# Side-chain swaps in a minibinder against a Burkholderiales cupin domain protein

Target, a cupin domain protein from Burkholderiales: MTPEYKIQFEQMEWVEVGDGMRFKRFQQDELQLRLVEWDKAMVHPNWCLKGHIGYMVEGEVEIDIAGKVFNYKKGDVFVLPDGEAHKHRPKVLTEKAQFFAVEKVS

Starting minibinder, 80 residues: NKRKKLTKRLRKVLYELFKLLGYSEKTIEKAINKLVKEKSRDLFDDLLIMVAKNKKIPKSLKRKVRKAVGEFMGYFGIQQ

Structure prediction before any mutation:
């Protein structure tokens, strides 16, 4: 099987999720690639424990990481390891925010 | 409480969806229980991808599914 070397997100359809989110996803082997868009209506009252490495494509967010708040805007990279010690919770600051992320398939 | 309310809404909407798709009552119960108990973002994303592509599903039901799944995932911190 020849792997995909080039993924063209613009040729994929958005998958709409209620509550202010939509995404595009590509899975290959043990990894998945996500293009994610949140709007200001998106609310996350609980913590996420899953690790992600991502790049801010558009907009601005705050990410509460185990009680410390970091700001991310276009061009910034977030690096979030797996686990309780790195639990995180986002807040969208702009009308929309979009990011690309790589994470393990689970 | 809100946890229980969102879970009930999700179960009801998923039942309607799987019933329309022609699954047996036993299969529906197992599928819903797995989704609700495991809270796997990958499984929910798989579901949402299938719903988006399936032309048999009425648009109104697609909207109900998106809303119920989105609220559930958001409350439990799954969609991050």
């Amino acid at each position: 099987m020849t792997p995909e070397y080039k993924i063209q997100f613009e040729q994929m359809e958005w998958v709409e999720v209620g509550d202010g989110m939509r995404f595009k996803r590509f899975q290959q082997d043990e990894l998945q690639l996500r293009l994610v868009e949140w709007d200001k209506a998106m609310v996350h009252p609980n913590w996420c424990l899953k690790g992600h490495i991502g790049y801010m494509v558009e907009g601005e967010v705050e990410i509460d990481i185990a009680g410390k708040v970091f700001n991310y805007k276009k061009g910034d990279v977030f690096v979030l390891p797996d686990g309780e010690a790195h639990k995180h919770r986002p807040k969208v600051l702009t009308e929309k925010a979009q990011f690309f992320a790589v994470e393990k398939v689970s | 409480n809100k946890r229980k309310k969102l879970t009930k809404r999700l179960r009801k909407v998923l039942y309607e969806l799987f019933k329309l798709l022609g699954y047996s009552e036993k299969t529906i119960e197992k599928a819903i229980n797995k989704l609700v108990k495991e809270k796997s973002r990958d499984l929910f994303d798989d579901l949402l991808i299938m719903v988006a592509k399936n032309k048999k599903i009425p648009k109104s039901l697609k909207r109900k599914v998106r809303k119920a799944v989105g609220e559930f995932m958001g409350y439990f911190g799954i969609q991050q």

The site combined a hydrophobic patch on the target's strands (Val15, Val17, Met21 and Phe23), a polar region (Arg25, Gln32, Arg34, Lys50, Glu103 and Ser106) and a loop running from Met42 through Cys48. The binder met it with helix 3, helix 4 and its C-terminal tail. All structures and binding outcomes described here were predicted by computation, and none was measured. Each mutant was made from, and compared with, the best design up to that point, called the parent sequence.

(1) Phenylalanine 76 in helix 4, which only grazed target Asn46 and Trp47, was changed to aspartate. The predicted effect on binding was neutral, and the parent sequence was retained. The binder shifted, leaving Asp76 in marginal contact with target Gly18 and Asp19. Binder Asp45 gained a salt bridge to target Arg34 and binder Tyr75 moved from target Pro45 to Val17 and Met21, while other packing was lost. Gains and losses may have cancelled.

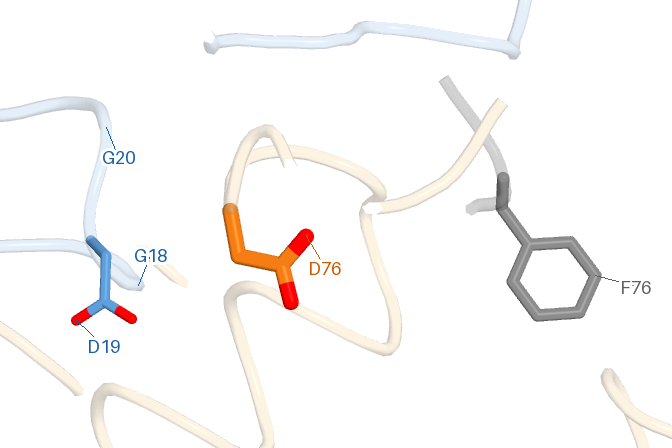
Phenylalanine 76 to aspartate near target Gly18, Asp19 and Gly20, with the old binder laid onto the new pose (old side chain gray, new one orange, target residues blue). Throughout, dashed lines are the polar contacts of just the one model drawn; a bond that most other predictions lack is treated as absent in the text.

(2) This mutant combined arginine 41 to tryptophan, aspartate 42 to glutamine and glutamine 80 to aspartate. In helix 3, Arg41 had formed a salt bridge with target Glu103, and Asp42 had hydrogen-bonded to target Gln32 and Ser106. The terminal Gln80 had rested against target His44, Cys48 and Pro90. The mutant was predicted to bind far less avidly than the parent sequence and was dropped. It could not be placed reliably on the target. Loss of the polar pairings was a plausible cause, but no single swap could be blamed.

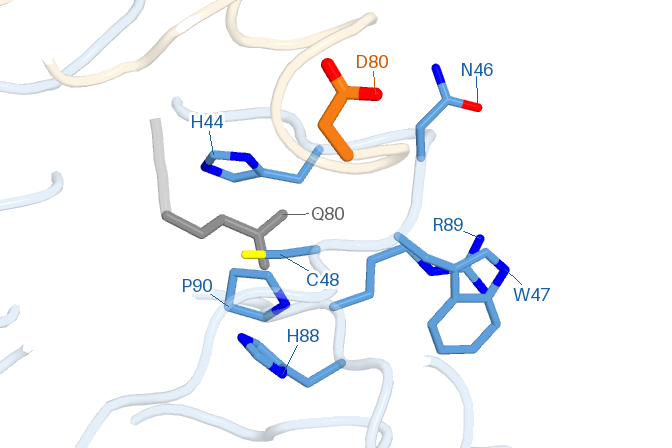
Glutamine 80 to aspartate near target His44, Cys48 and Pro90, with the mutant laid onto the earlier pose.

(3) Arginine 41, which lay against target Arg34 while pairing with Glu103, was changed on its own to glutamate. For modelled binding, the swap was strongly detrimental, and it was discarded. No dependable binding geometry emerged. Although target Arg34 and Lys50 might have seemed to invite an acid, the charge reversal probably turned an important attraction to Glu103 into repulsion.

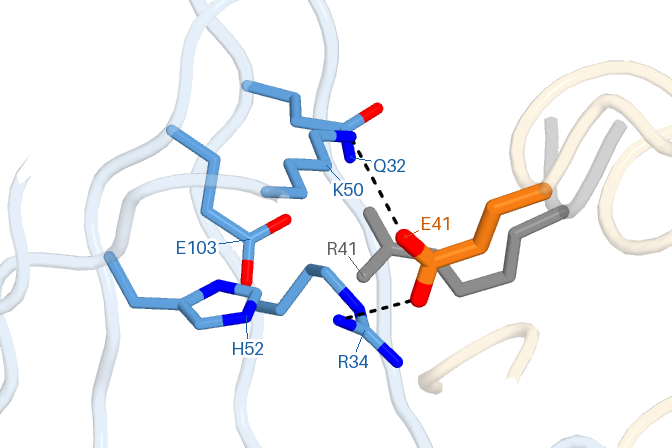
Arginine 41 to glutamate among target Arg34, Lys50 and Glu103.

(4) Aspartate 46 in helix 3, the salt-bridge partner of target Arg25, was changed to tryptophan. The computed verdict was that the swap greatly destabilized binding, so the parent sequence stood. The complex was too uncertain for contacts to be assigned. A bulky, neutral indole presumably could not stand in for a carboxylate facing arginine.

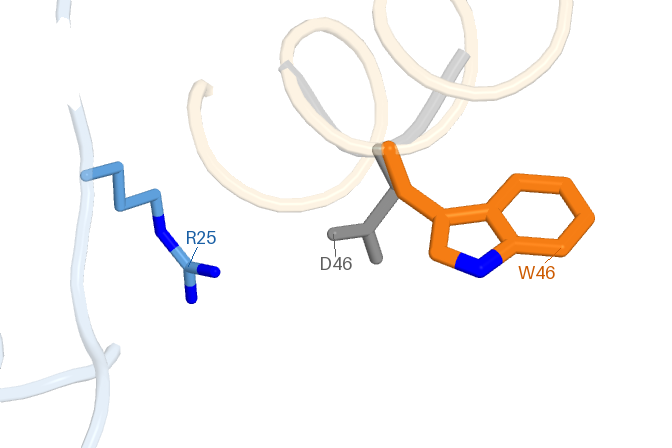
Aspartate 46 to tryptophan beside target Arg25.

(5) Arginine 41, the partner of target Glu103, was changed to tyrosine. Predicted affinity came out far behind that of the parent sequence, and the mutant was set aside without a trustworthy placement. Aromatic rings can stack on arginines such as target Arg34, but tyrosine, like glutamate, lacked the positive charge that this position appeared to need.

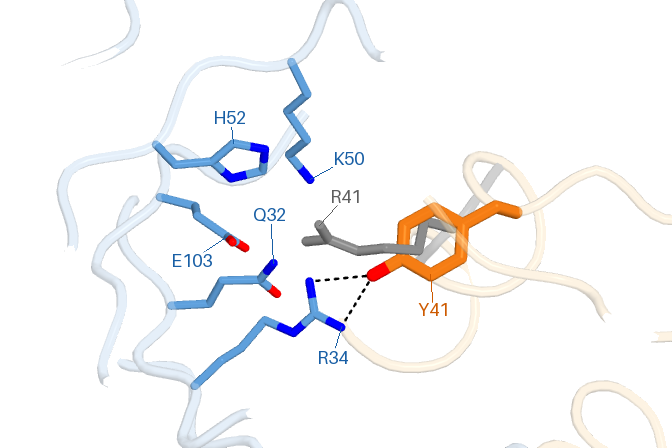
Arginine 41 to tyrosine among target Arg34, Lys50 and Glu103.

(6) Aspartate 42 to valine was paired with tyrosine 75 to serine. Asp42 had bonded to target Gln32 and Ser106, while Tyr75 in helix 4 had leaned on target Pro45 and bonded through its backbone to Asn46. The predicted effect on binding was severely detrimental, and neither swap was kept. The binder's position was unresolved. Valine's inability to make side-chain hydrogen bonds may have mattered, as may the loss of the aromatic ring.

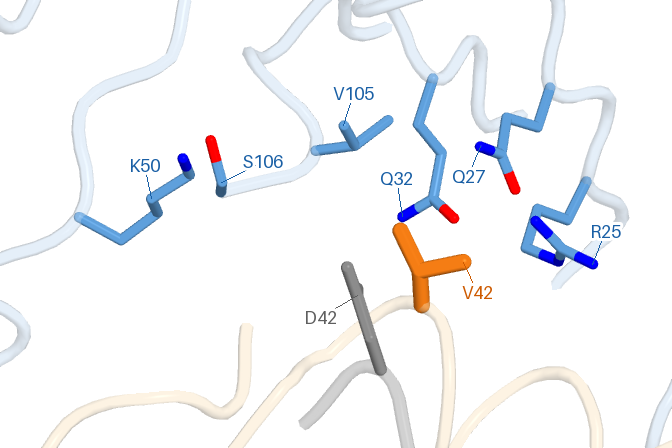
Aspartate 42 to valine near target Gln32, Lys50 and Ser106.

(7) Tyrosine 23, in a binder loop with no persistent target contact, was changed to lysine. This mutant was expected to bind more avidly and became the parent sequence. Lys23 made no lasting contact either, and packing was lost between binder Arg66 and target Val17 and between binder Tyr75 and target Pro45. The contacts did not explain the gain.

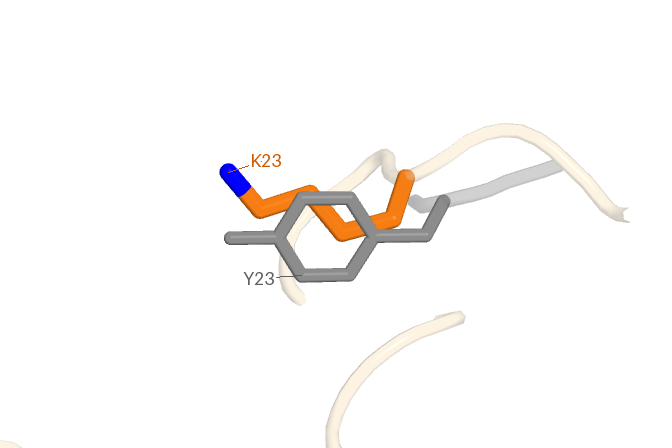
Tyrosine 23 to lysine, with no target residue near enough to be drawn.

(8) Aspartate 46, still paired with target Arg25, was changed to lysine. For predicted binding, this was highly detrimental, and the swap was rejected. Lys46 put a positive charge beside target Arg25, and binder Asp42 took up that arginine while losing its links to target Gln32 and Lys50. Together with the tryptophan mutant, this suggested that position 46 needed its negative charge.

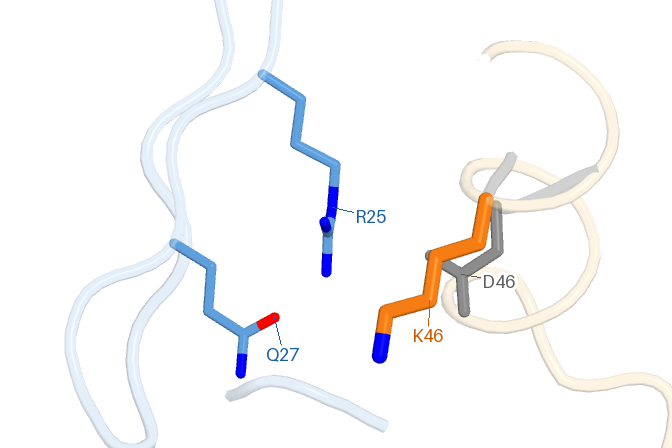
Aspartate 46 to lysine beside target Arg25 and Gln27.

(9) The swaps were aspartate 45 to leucine, isoleucine 49 to tyrosine and tyrosine 75 to phenylalanine. In helix 3, Asp45 and Ile49 had both lain against target Phe23, with Ile49 also reaching target Val15. Tyr75 had only brushed target Pro45 and Asn46. The combination was computed to be strongly destabilizing for binding and was not carried forward. No credible arrangement of the complex was found. Crowding around target Phe23 was one possibility, but the swaps were not tested separately.

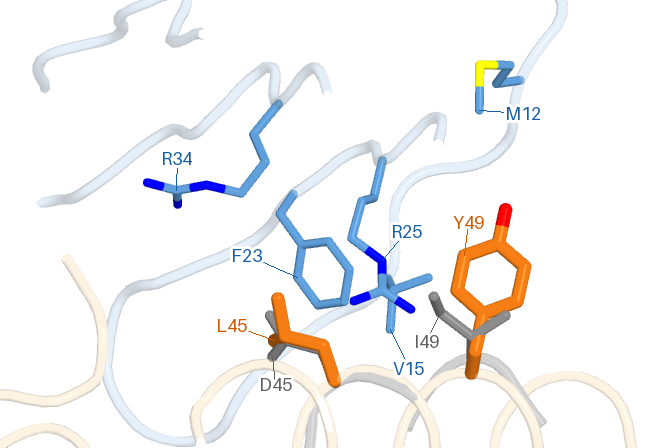
Aspartate 45 to leucine and isoleucine 49 to tyrosine near target Val15, Phe23 and Arg25.

(10) Serine 40 to aspartate, in the loop before helix 3, was combined with alanine 52 to histidine, within that helix. Neither old residue had touched the target consistently. Predicted affinity came out ahead, and both swaps entered the parent sequence. Asp40 hydrogen-bonded to target Ser106, as did binder Asp42 through a new bond. His52 hydrogen-bonded to target Glu13 and packed against it and Val15. Either or both swaps probably helped by extending the interface along helix 3.

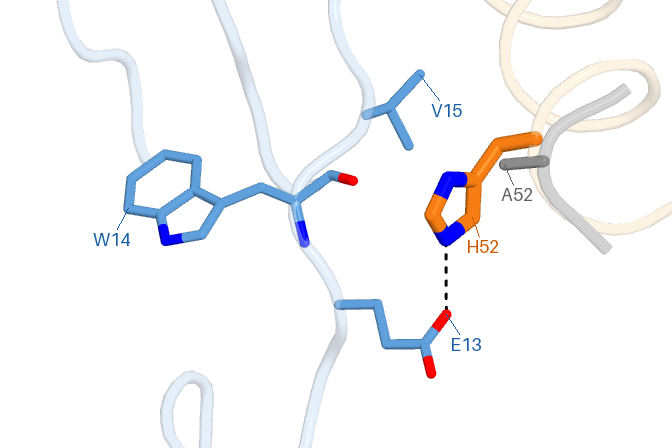
Alanine 52 to histidine beside target Glu13, Trp14 and Val15.

(11) Leucine 48 to phenylalanine in helix 3 accompanied glycine 77 to tyrosine in the tail. Leu48 had rested on target Val17, and Gly77 had skimmed target Asn46, Trp47 and Cys48. The modelled effect on binding was detrimental, and the parent sequence was retained. Phe48 reached target Phe23 as well as Val17, and Tyr77 met target Asn46. However, the backbone hydrogen bonds from binder Arg66 to target Gly18 and from binder Tyr75 to target Asn46 disappeared, suggesting that the added bulk disturbed the seating of helix 4.

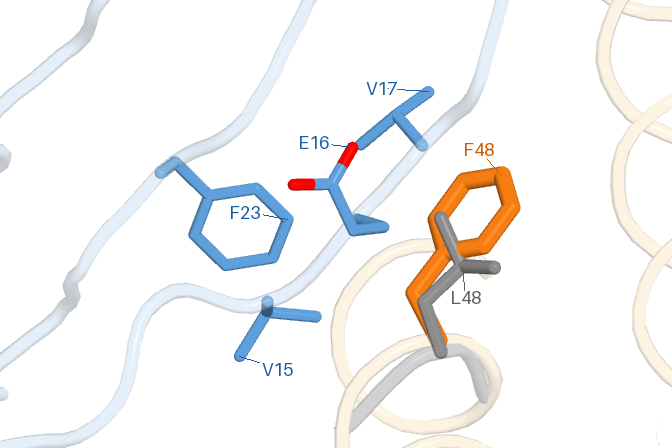
Leucine 48 to phenylalanine near target Val15, Val17 and Phe23.

(12) This mutant carried arginine 66 to valine and glutamate 71 to aspartate in helix 4, with glutamine 79 to leucine in the tail. Arg66 had contacted target Glu16 and Gly18, Glu71 had scarcely reached target Asp19, and Gln79 had touched target Met21 and bonded to the Gly18 backbone. The mutant was predicted to bind more avidly and became the parent sequence. Val66 kept the backbone bond to target Gly18 and packed along Glu16, Val17 and Gly18, while Leu79 settled against target Val17, Met21 and Met42. Target Asp19 gained a salt bridge with binder Lys67, despite the like charge of binder Asp71 nearby. Better hydrophobic coverage was a likely reason, although no swap was isolated.

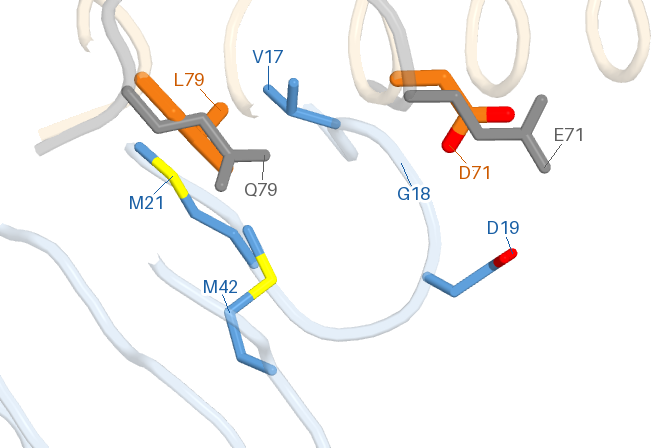
Glutamine 79 to leucine and glutamate 71 to aspartate near target Val17, Asp19, Met21 and Met42.

(13) Aspartate 42, hydrogen-bonded to target Gln32 and Ser106, was changed to glutamate. For computed binding, the extra methylene was severely detrimental, and aspartate was kept. Glu42 preserved those bonds and added a hydrogen bond to target Gln27 and a salt bridge to target Lys50, so the contacts did not account for the loss. The longer, more flexible side chain may have been costlier to hold in place.

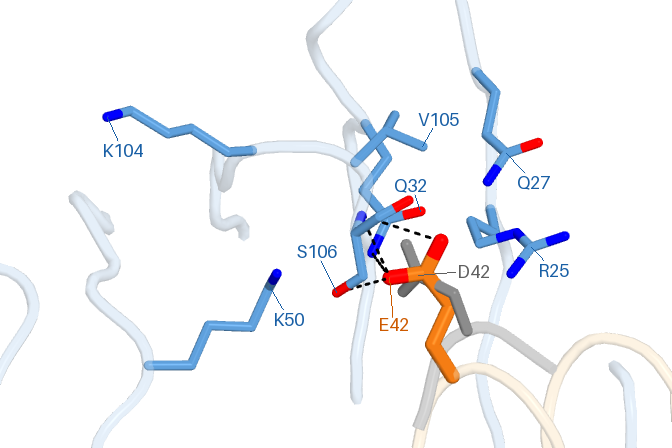
Aspartate 42 to glutamate among target Gln27, Gln32, Lys50 and Ser106.

(14) Valine 66 to alanine was combined with tyrosine 75 to glutamate. Val66 had packed along target Glu16 to Gly18, and the two binder residues had made backbone hydrogen bonds to target Gly18 and Asn46, respectively. The predicted verdict was neutral for binding, leaving the parent sequence unchanged. Ala66 gave up the packing, but both backbone bonds survived, which suggested that these positions contributed mainly through the main chain.

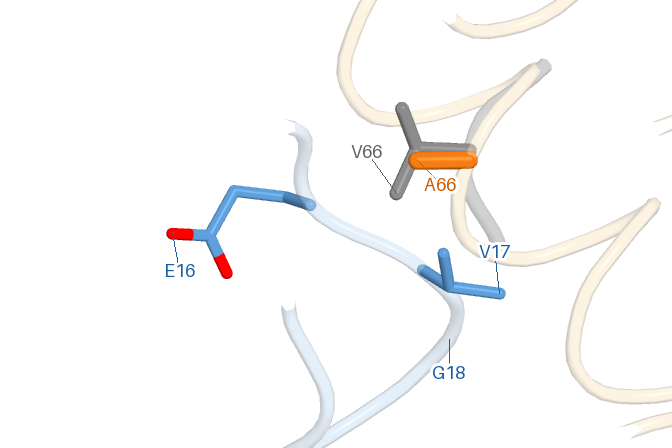
Valine 66 to alanine beside target Glu16, Val17 and Gly18.

(15) Isoleucine 49 to tryptophan was paired with glutamine 80 to isoleucine. Ile49 had sat on target Phe23, while Gln80 had touched target Trp38 and Cys48 and bonded through its backbone to Arg34. Expected affinity came out behind that of the parent sequence, and both swaps were dropped. Trp49 packed against target Val15 instead of Phe23, and Ile80 added contacts with target His44, His88 and Pro90. Leaving Phe23 may have outweighed these additions, but either swap could have been responsible.

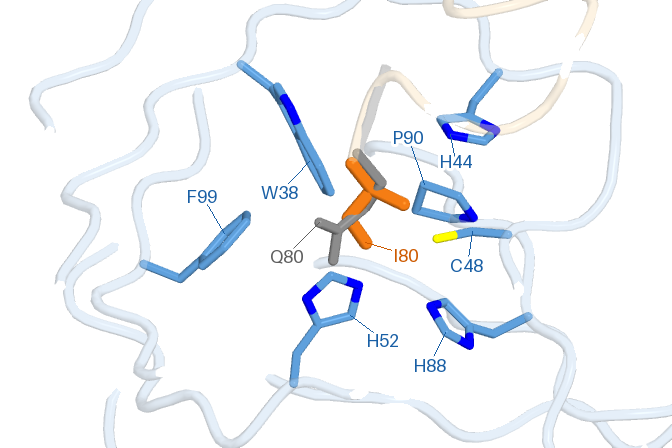
Glutamine 80 to isoleucine among target Trp38, His44, Cys48, His88 and Pro90.

(16) Glycine 77, in glancing contact with target Asn46, Trp47 and Cys48, was changed to serine. The predicted effect on binding was detrimental, and glycine was retained. Ser77 hydrogen-bonded to both the side chain and the backbone of target Asn46, but binder Lys67 lost its salt bridge to target Asp19 and binder Gln80 its bond to target Arg34. Glycine may have allowed a tail conformation that larger residues disfavored, a reading also consistent with the mutant containing Tyr77.

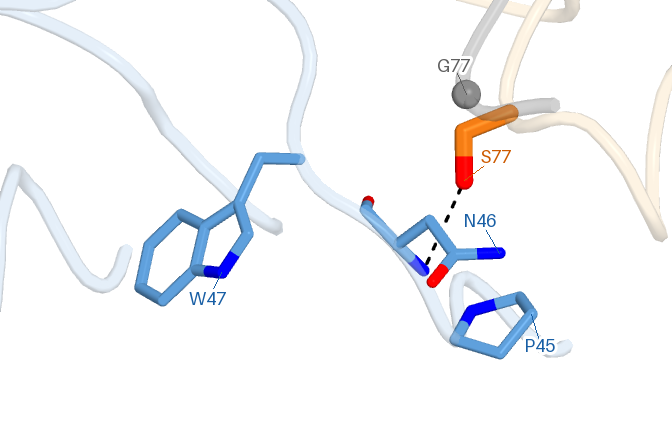
Glycine 77 to serine beside target Pro45, Asn46 and Trp47.

The best design overall was mutant 12: NKRKKLTKRLRKVLYELFKLLGKSEKTIEKAINKLVKEKDRDLFDDLLIMVHKNKKIPKSLKRKVVKAVGDFMGYFGILQ

It differed from the start by Lys23, Asp40, His52, Val66, Asp71 and Leu79. It was predicted to bind far better than the starting design, with a confidently modelled interface.

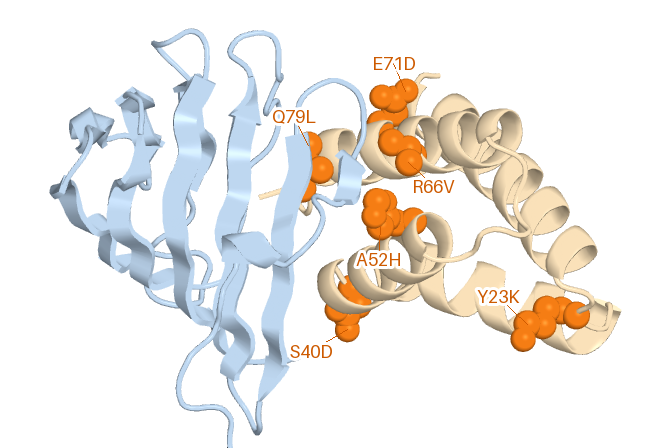
The final complex, with the target pale blue, the binder pale orange and side chains that differ from the start as orange spheres.

The predictions most clearly favored a charged core on binder helix 3: Arg41 for target Glu103, the short acid Asp42 for target Gln32 and Ser106, and Asp46 for target Arg25. Around it, they favored aliphatic side chains at binder positions 48, 49 and 79 to cover target Val17, Phe23 and Met21, and hydrogen-bonding residues at positions 40 and 52 to reach target Ser106 and Glu13, although this evidence came from combined swaps. Binder positions 66 and 75 tolerated other side chains when their backbone bonds persisted, and Lys23 was preferred for no evident interfacial reason. The predictions argued against replacing binder Gly77, against the combinations that put aromatic rings at positions 48 or 49, and above all against altering positions 41, 42 or 46, even by a swap as conservative as aspartate 42 to glutamate.